Q: The target is the RlpA-like protein double-psi beta-barrel domain-containing protein from Pucciniales, possibly just one domain of it.

Target sequence: MTTSYKAATSSIAPTTTTYEPKSTPASNPDTFSGRITWYNPSVGIGACGTANSDEDHVLALNSAQYPGQCGKKIKIKGNGKEVSATVMDECPTCGHGDLDLSPAVFKRIAELDVGTLPVTWNFV

Starting minibinder: GKSPIQREIEILKKEAREAIKELKKSGAFEGLSKKEKKRVVIEKVKEILEKYGGQPEWIFNNVTRVAIRLL

Predicted starting complex, target first:
């Protein structure tokens, strides 16, 4: 009965070398990950209240991140490419981190037939 | 030049537009909240896509975005 404790002893120590282990390289603290798709801004009026064309560099932001972001610019990286676009709409069918891009923006990253692919992005 | 898949998507969008117009004419959206209207649209788009053997999720989302903007 003497040593029956769940003595964490053995687990020993978490190596203490992790001073700030995740001291994050926080030069870009709010980088998001998700998937892009594309849509047609030319249909109707976007949630930000503007009419846009499919040639405009605009996007619809997922509903979880959309509030307050109309007019904000983001930088998108994927498929070895990088492009910027402006939030002008809300995507209610998108999950957190996802973006729905105008065809003009999507084409800077991949052919439209690819349909969807992973990206990272941040507000600029 | 449109690819075969882009042409297919345009056909699906046309069907979705016509279906939403018919739902409006029939009064299917009367008395529904914004959230409920979106759900009706989503179900209709699912129906349309199932007629064609189902489609990848990104095509479903692409067609649904157009249909919702017609509300």

A: None of the binders here has been made or tested; their structures and binding effects are all predictions.

Q: The first round pairs W58->F with R69->K in the binder. Should this combination be avoided?

A: Yes, predicted binding drops. In the starting design, both residues sit on helix 3. W58 rests against target W38, G115 and T116, while R69 forms a salt bridge with target D89 and hydrogen bonds to the backbone of loop residues P41, V43 and G44. Lysine keeps the charge but lacks arginine's spread of hydrogen-bond donors, and phenylalanine offers a smaller ring. The variant has no reliable pose, and either change could be responsible. The starting design remains the baseline.

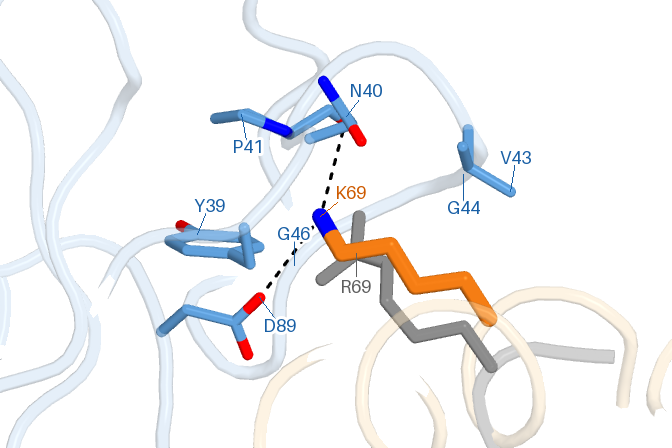
R69->K near target P41, V43, G44 and D89, with the old side chain in gray, the new one in orange and target residues in blue. In every panel, a dashed line is a polar contact in that particular model; the text follows the consensus of the predictions, so the two can differ.

Q: Determine whether binding rises after I5->R with R69->A.

A: No, it is predicted to fall. I5, on helix 1, lies against target D113. An arginine there could in principle pair with that acid, but alanine at 69 can supply neither the salt bridge nor the side-chain hydrogen bonds. No dependable placement emerges. Both failed pairs remove R69, which suggests that it matters.

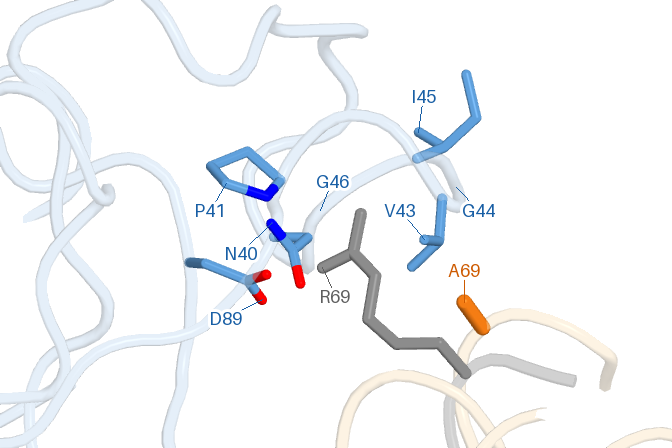
R69->A beside target P41, V43, G44 and D89.

Q: Does the variant with K24->I and W58->F hold onto the target as well as the baseline?

A: No, it is expected to hold less well, and its pose is again uncertain. K24, on helix 1, has no steady target contact, so suspicion falls on losing the broad tryptophan ring at 58, although an indirect effect of I24 remains possible.

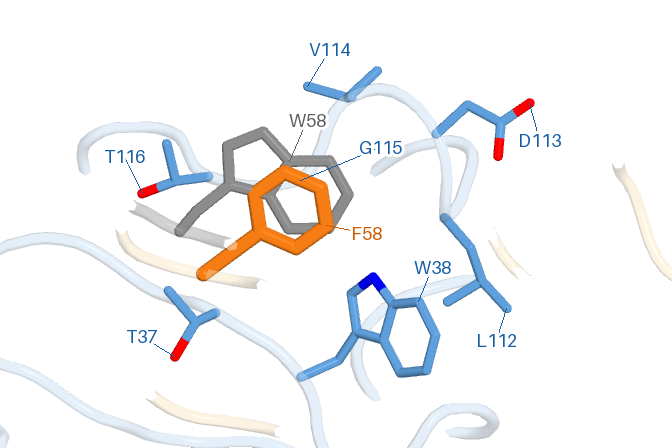
W58->F next to target W38, G115 and T116.

Q: Does binding get worse or better with T64->I?

A: Most likely neither, by the prediction. T64, on helix 3, only grazes target T93. The larger, nonpolar isoleucine settles against it, but the added contact brings no clear benefit and the substitution is not kept.

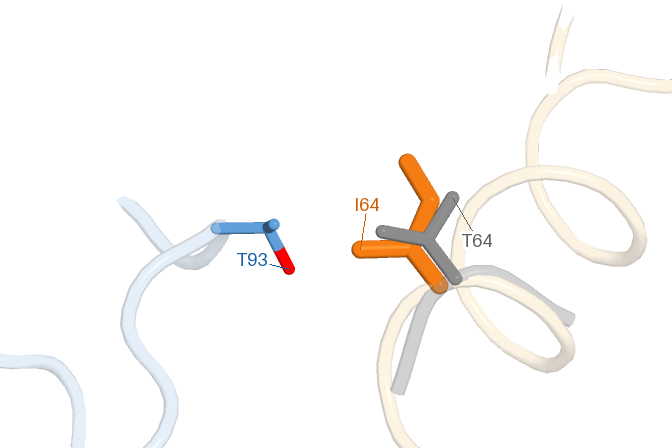
T64->I alongside target T93.

Q: Is N62->E with I68->R deleterious to binding?

A: Yes, strongly so in the prediction. Both lie on helix 3, where N62 hydrogen-bonds to the backbone of target W38 and I68 brushes target P92. Glutamate is longer than asparagine and cannot donate a hydrogen bond, while arginine brings charge to a nonpolar contact. Either might disrupt the fit, but there is no trustworthy pose to show how.

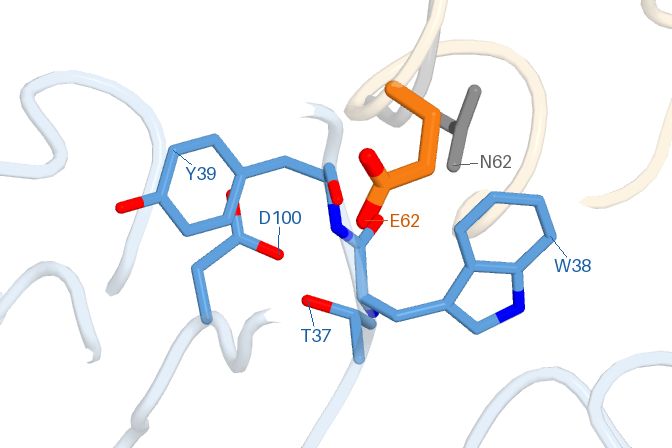
N62->E near target T37, W38, Y39 and D100, with the variant laid onto the earlier design's pose.

Q: Is binding lower or higher after V66->T?

A: Higher, as modelled. V66, on helix 3, leans on target V43. Threonine is similar in shape, but its hydroxyl hydrogen-bonds to target N40, which plausibly suits this partly polar loop. Binder R69 also gains contact with target Y39, while binder R65 loses its salt bridge to D89 and its hydrogen bond to the E90 backbone. T66 enters the baseline.

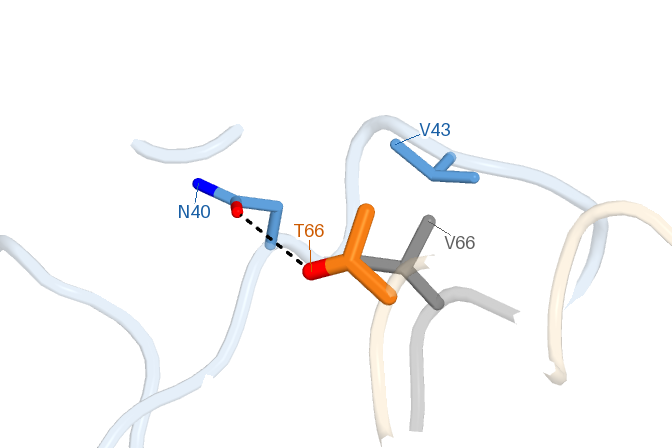
V66->T with target N40 and V43.

Q: Should R65->H be avoided?

A: No, it boosts predicted binding. In the baseline, this helix 3 arginine hydrogen-bonds to target T37 and the W38 backbone, touches C91 and forms a salt bridge with D100. Histidine instead lies against Y39 and D100 and hydrogen-bonds to both D89 and D100. A compact polar ring seems to fit between these acids better than a long charged chain. H65 is carried forward.

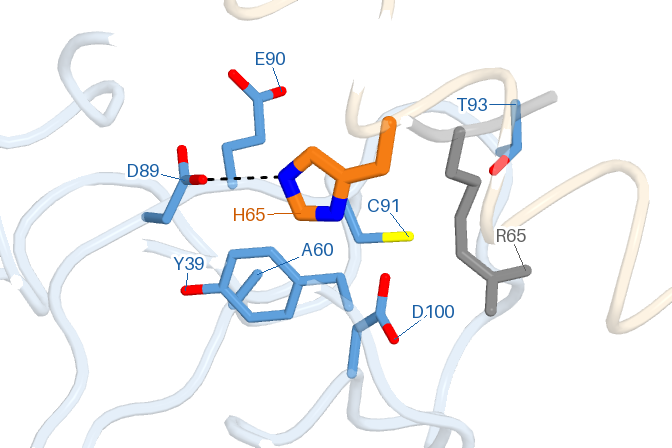
R65->H among target Y39, D89, C91 and D100.

Q: Determine whether binding rises after S3->H with N61->T.

A: No, the prediction stays flat. In the binder's opening loop, histidine keeps serine's hydrogen bond to target D113 and adds packing, but binder Q6 loses its own bond to that acid. On helix 3, N61 skims target T93, and threonine makes only glancing contacts with it and its surroundings. Gains and losses may cancel, and the baseline stands.

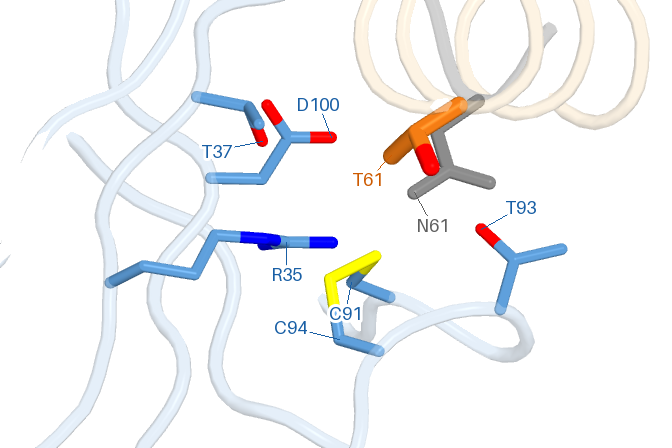
N61->T near target R35, T37, T93 and D100.

Q: With S3->A and I9->L, does the binder hold on as well as before?

A: No, its predicted grip weakens. Leucine at 9, on helix 1, meets target W38 just as isoleucine does. Alanine lacks serine's hydroxyl, so position 3 lets go of target D113, and binder Q6 does too. Losing both bonds is a plausible cause, and the pair is dropped.

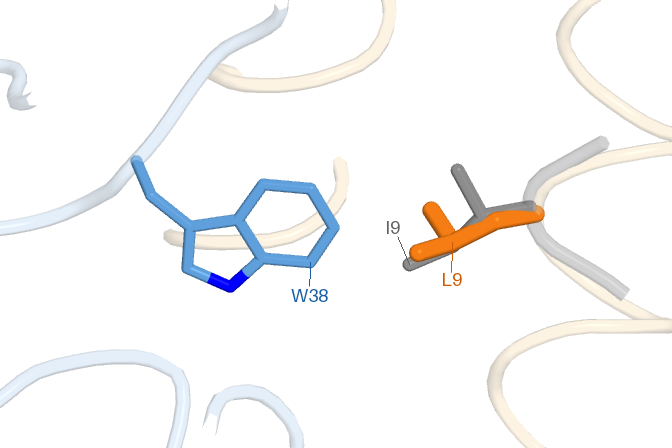
I9->L against target W38.

Q: Does binding get worse or better with Y52->R and W58->F?

A: Much worse, according to the prediction. Position 52, on helix 2, makes no steady target contact with either side chain. Phenylalanine at 58 still reaches target G115 but loses W38 and T116. That again points to a need for the larger ring, though R52 could also unsettle the binder's fold.

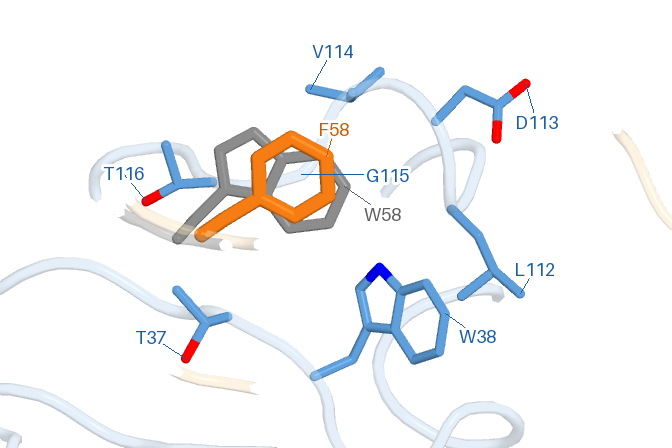
W58->F beside target W38, G115 and T116.

Q: Is Q6->R with F29->L deleterious?

A: No, it is predicted to be advantageous. On helix 1, arginine turns glutamine's hydrogen bond with target D113 into a salt bridge. Position 29, in a binder loop, stays clear of the target before and after. The charge pairing is an attractive explanation, but it cannot be separated from an indirect effect of L29. Both join the baseline.

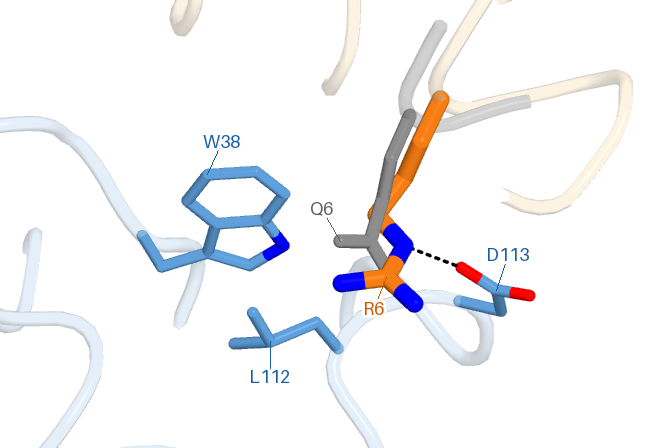
Q6->R near target W38, L112 and D113.

Q: Is binding lower or higher after R6->E with W58->F?

A: Far lower, as computed. Glutamate loses the salt bridge to target D113 and lies against W38 and L112 instead, and binder S3 also loses its bond to D113. Phenylalanine touches target T37 and G115 but misses W38 and T116. Charge repulsion and reduced packing may both contribute. Neither substitution is kept.

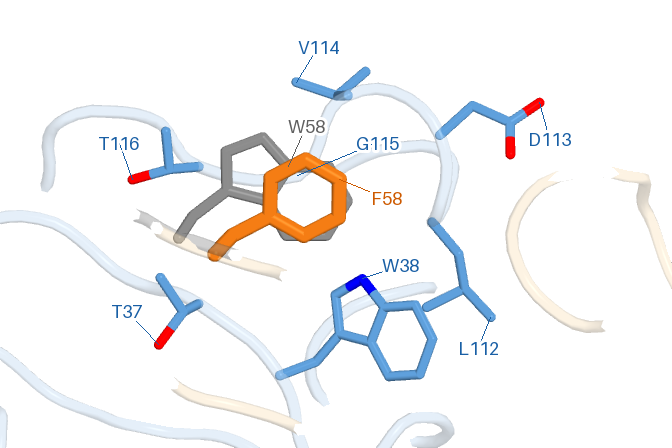
W58->F near target T37, W38, G115 and T116.

Q: Should S3->R with F60->S be avoided?

A: Yes, predicted binding drops sharply. S3 hydrogen-bonds to target D113, but arginine finds no steady partner despite its complementary charge. F60, on helix 3, covers target T93, and the small serine gives up that contact. Both positions disengage, so the blame cannot be assigned to just one.

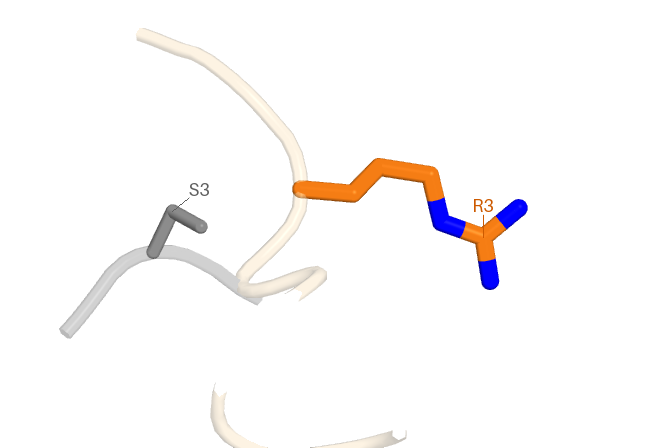
S3->R with the old binder laid onto the new pose and no target residue close enough to be drawn.

Q: Determine whether binding rises after I5->L with K13->Y.

A: No, it falls steeply in the prediction. Both sit on helix 1. Leucine keeps isoleucine's contact with target D113, and tyrosine keeps lysine's hydrogen bond to target N40 while adding packing. Binder I9 and H65 even gain contact with target W38 and C91, respectively. The contacts do not explain this result, and the baseline is unchanged.

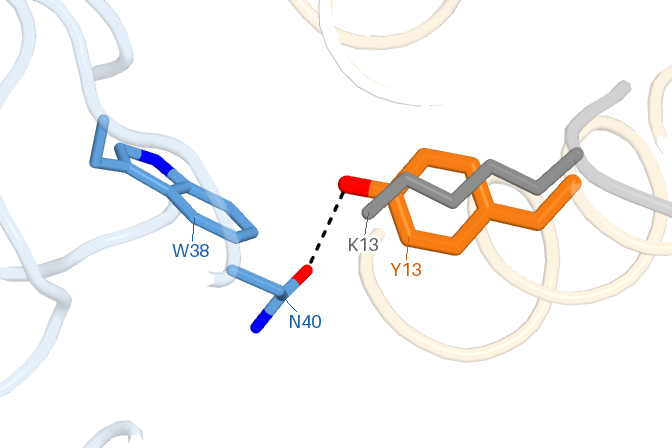
K13->Y next to target W38 and N40.

Q: Does the variant with K38->H and H65->F hold on as well as the baseline?

A: No, it is modelled to hold less well. Binder K38, on helix 2, forms a salt bridge with target E90, which histidine trades for contact with P92. Phenylalanine at 65 nestles among target Y39, A60, E90, C91 and P92 but cannot hydrogen-bond to D89 or D100. Binder T64 also slips off target T93. Extra packing seems a poor exchange for polar partners on this acidic patch.

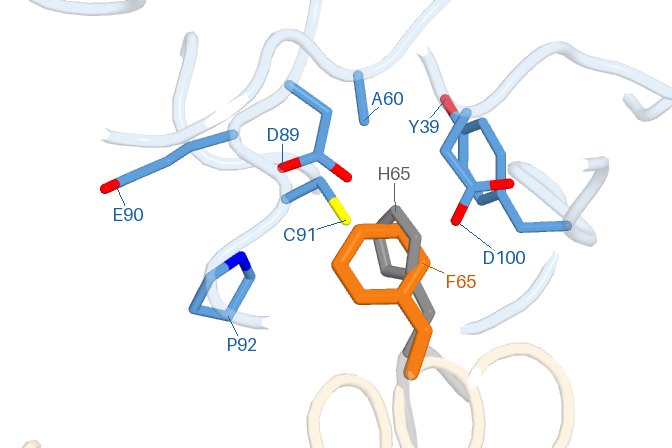
H65->F among target Y39, D89, P92 and D100.

Q: Does binding get worse or better with R6->Q and A67->Q?

A: Better, in the prediction. Restoring glutamine at 6 returns the salt bridge with target D113 to a hydrogen bond, so that bridge appears dispensable. Position 67, on helix 3, has no steady target contact either way, but the interface shifts. Binder K38 gains contact with target P92, and H65 bonds to the E90 backbone. R69 gives up packing against V43 and gains a backbone-to-backbone hydrogen bond with I45. Subtly better seating may explain the gain, and both substitutions enter the baseline.

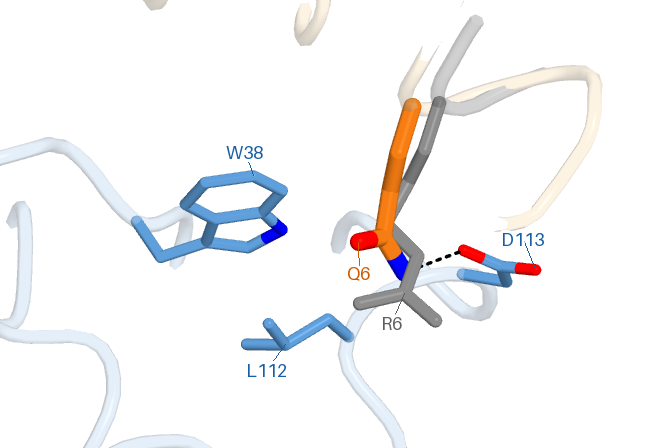
R6->Q near target W38, L112 and D113.

Q: Is R69->E with L70->I deleterious?

A: Yes, it is predicted to be. At the end of helix 3, isoleucine preserves leucine's contact with target V43. Glutamate also touches V43, but it loses arginine's hydrogen bonds to the target loop and puts negative charge near D89, making it the likelier culprit. Binder H65 gains contact with target C91 but loses its E90 bond, and F60 leaves target T93. The pair is set aside.

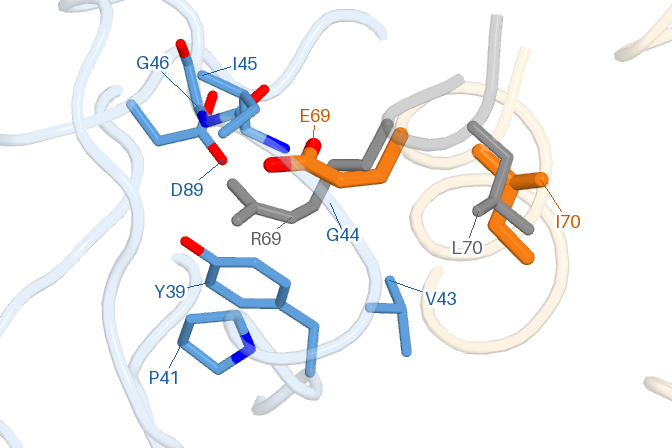
R69->E and L70->I beside target P41, V43, G44 and D89.

Q: Is binding lower or higher after E43->R?

A: Neither; the prediction is essentially the same. This helix 2 position makes no steady target contact with either charge. Binder H65 loses its bond to the target E90 backbone without evident cost. The baseline stays.

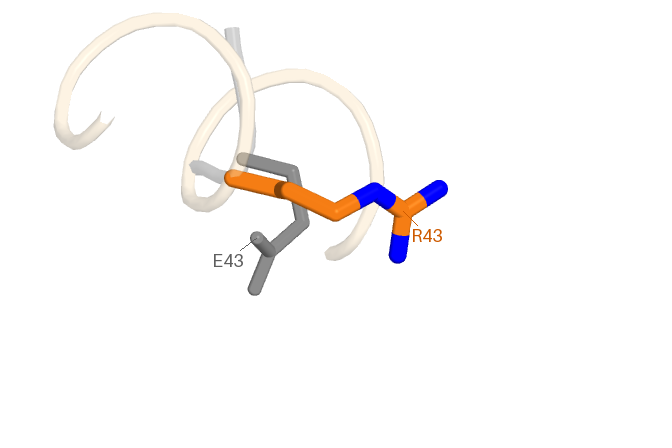
E43->R, with no target residue close enough to be drawn.

Q: Which design is best overall?

A: The baseline set by R6->Q and A67->Q. Relative to the start, it carries F29->L, R65->H, V66->T and A67->Q. Its predicted binding is far better, and its interface is modelled with confidence.

Final sequence: GKSPIQREIEILKKEAREAIKELKKSGALEGLSKKEKKRVVIEKVKEILEKYGGQPEWIFNNVTHTQIRLL

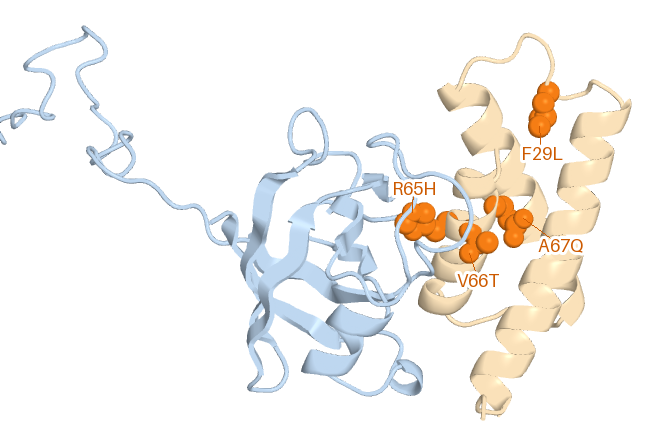
The final complex, with the target in pale blue, the binder in pale orange and side chains that differ from the start as orange spheres.

Q: What does this target want from a binder?

A: The predictions favor an interface carried mainly by helix 3. Histidine at 65 bonds with target D89 and D100, and arginine at 69 grips both D89 and the loop from P41 to I45. Small, polar threonine is preferred to valine at 66, although in the final model it rests against target V43 rather than bonding to N40. Tryptophan at 58 covers target W38, G115 and T116, with N62 bonding to the W38 backbone. Nonpolar F60, I68 and L70 meet target T93, P92 and V43, respectively.

Supporting contacts come from hydrogen-bond donors at binder positions 3 and 6 facing target D113, lysine at 13 facing N40, and lysine at 38 facing E90.

The predictions disfavor replacing R69, shrinking W58, putting a purely nonpolar ring at 65, or introducing acids at 6, 62 or 69. Those warnings all come from paired substitutions, so the evidence is most direct for the benefits of H65 and T66, each of which improves predicted binding on its own.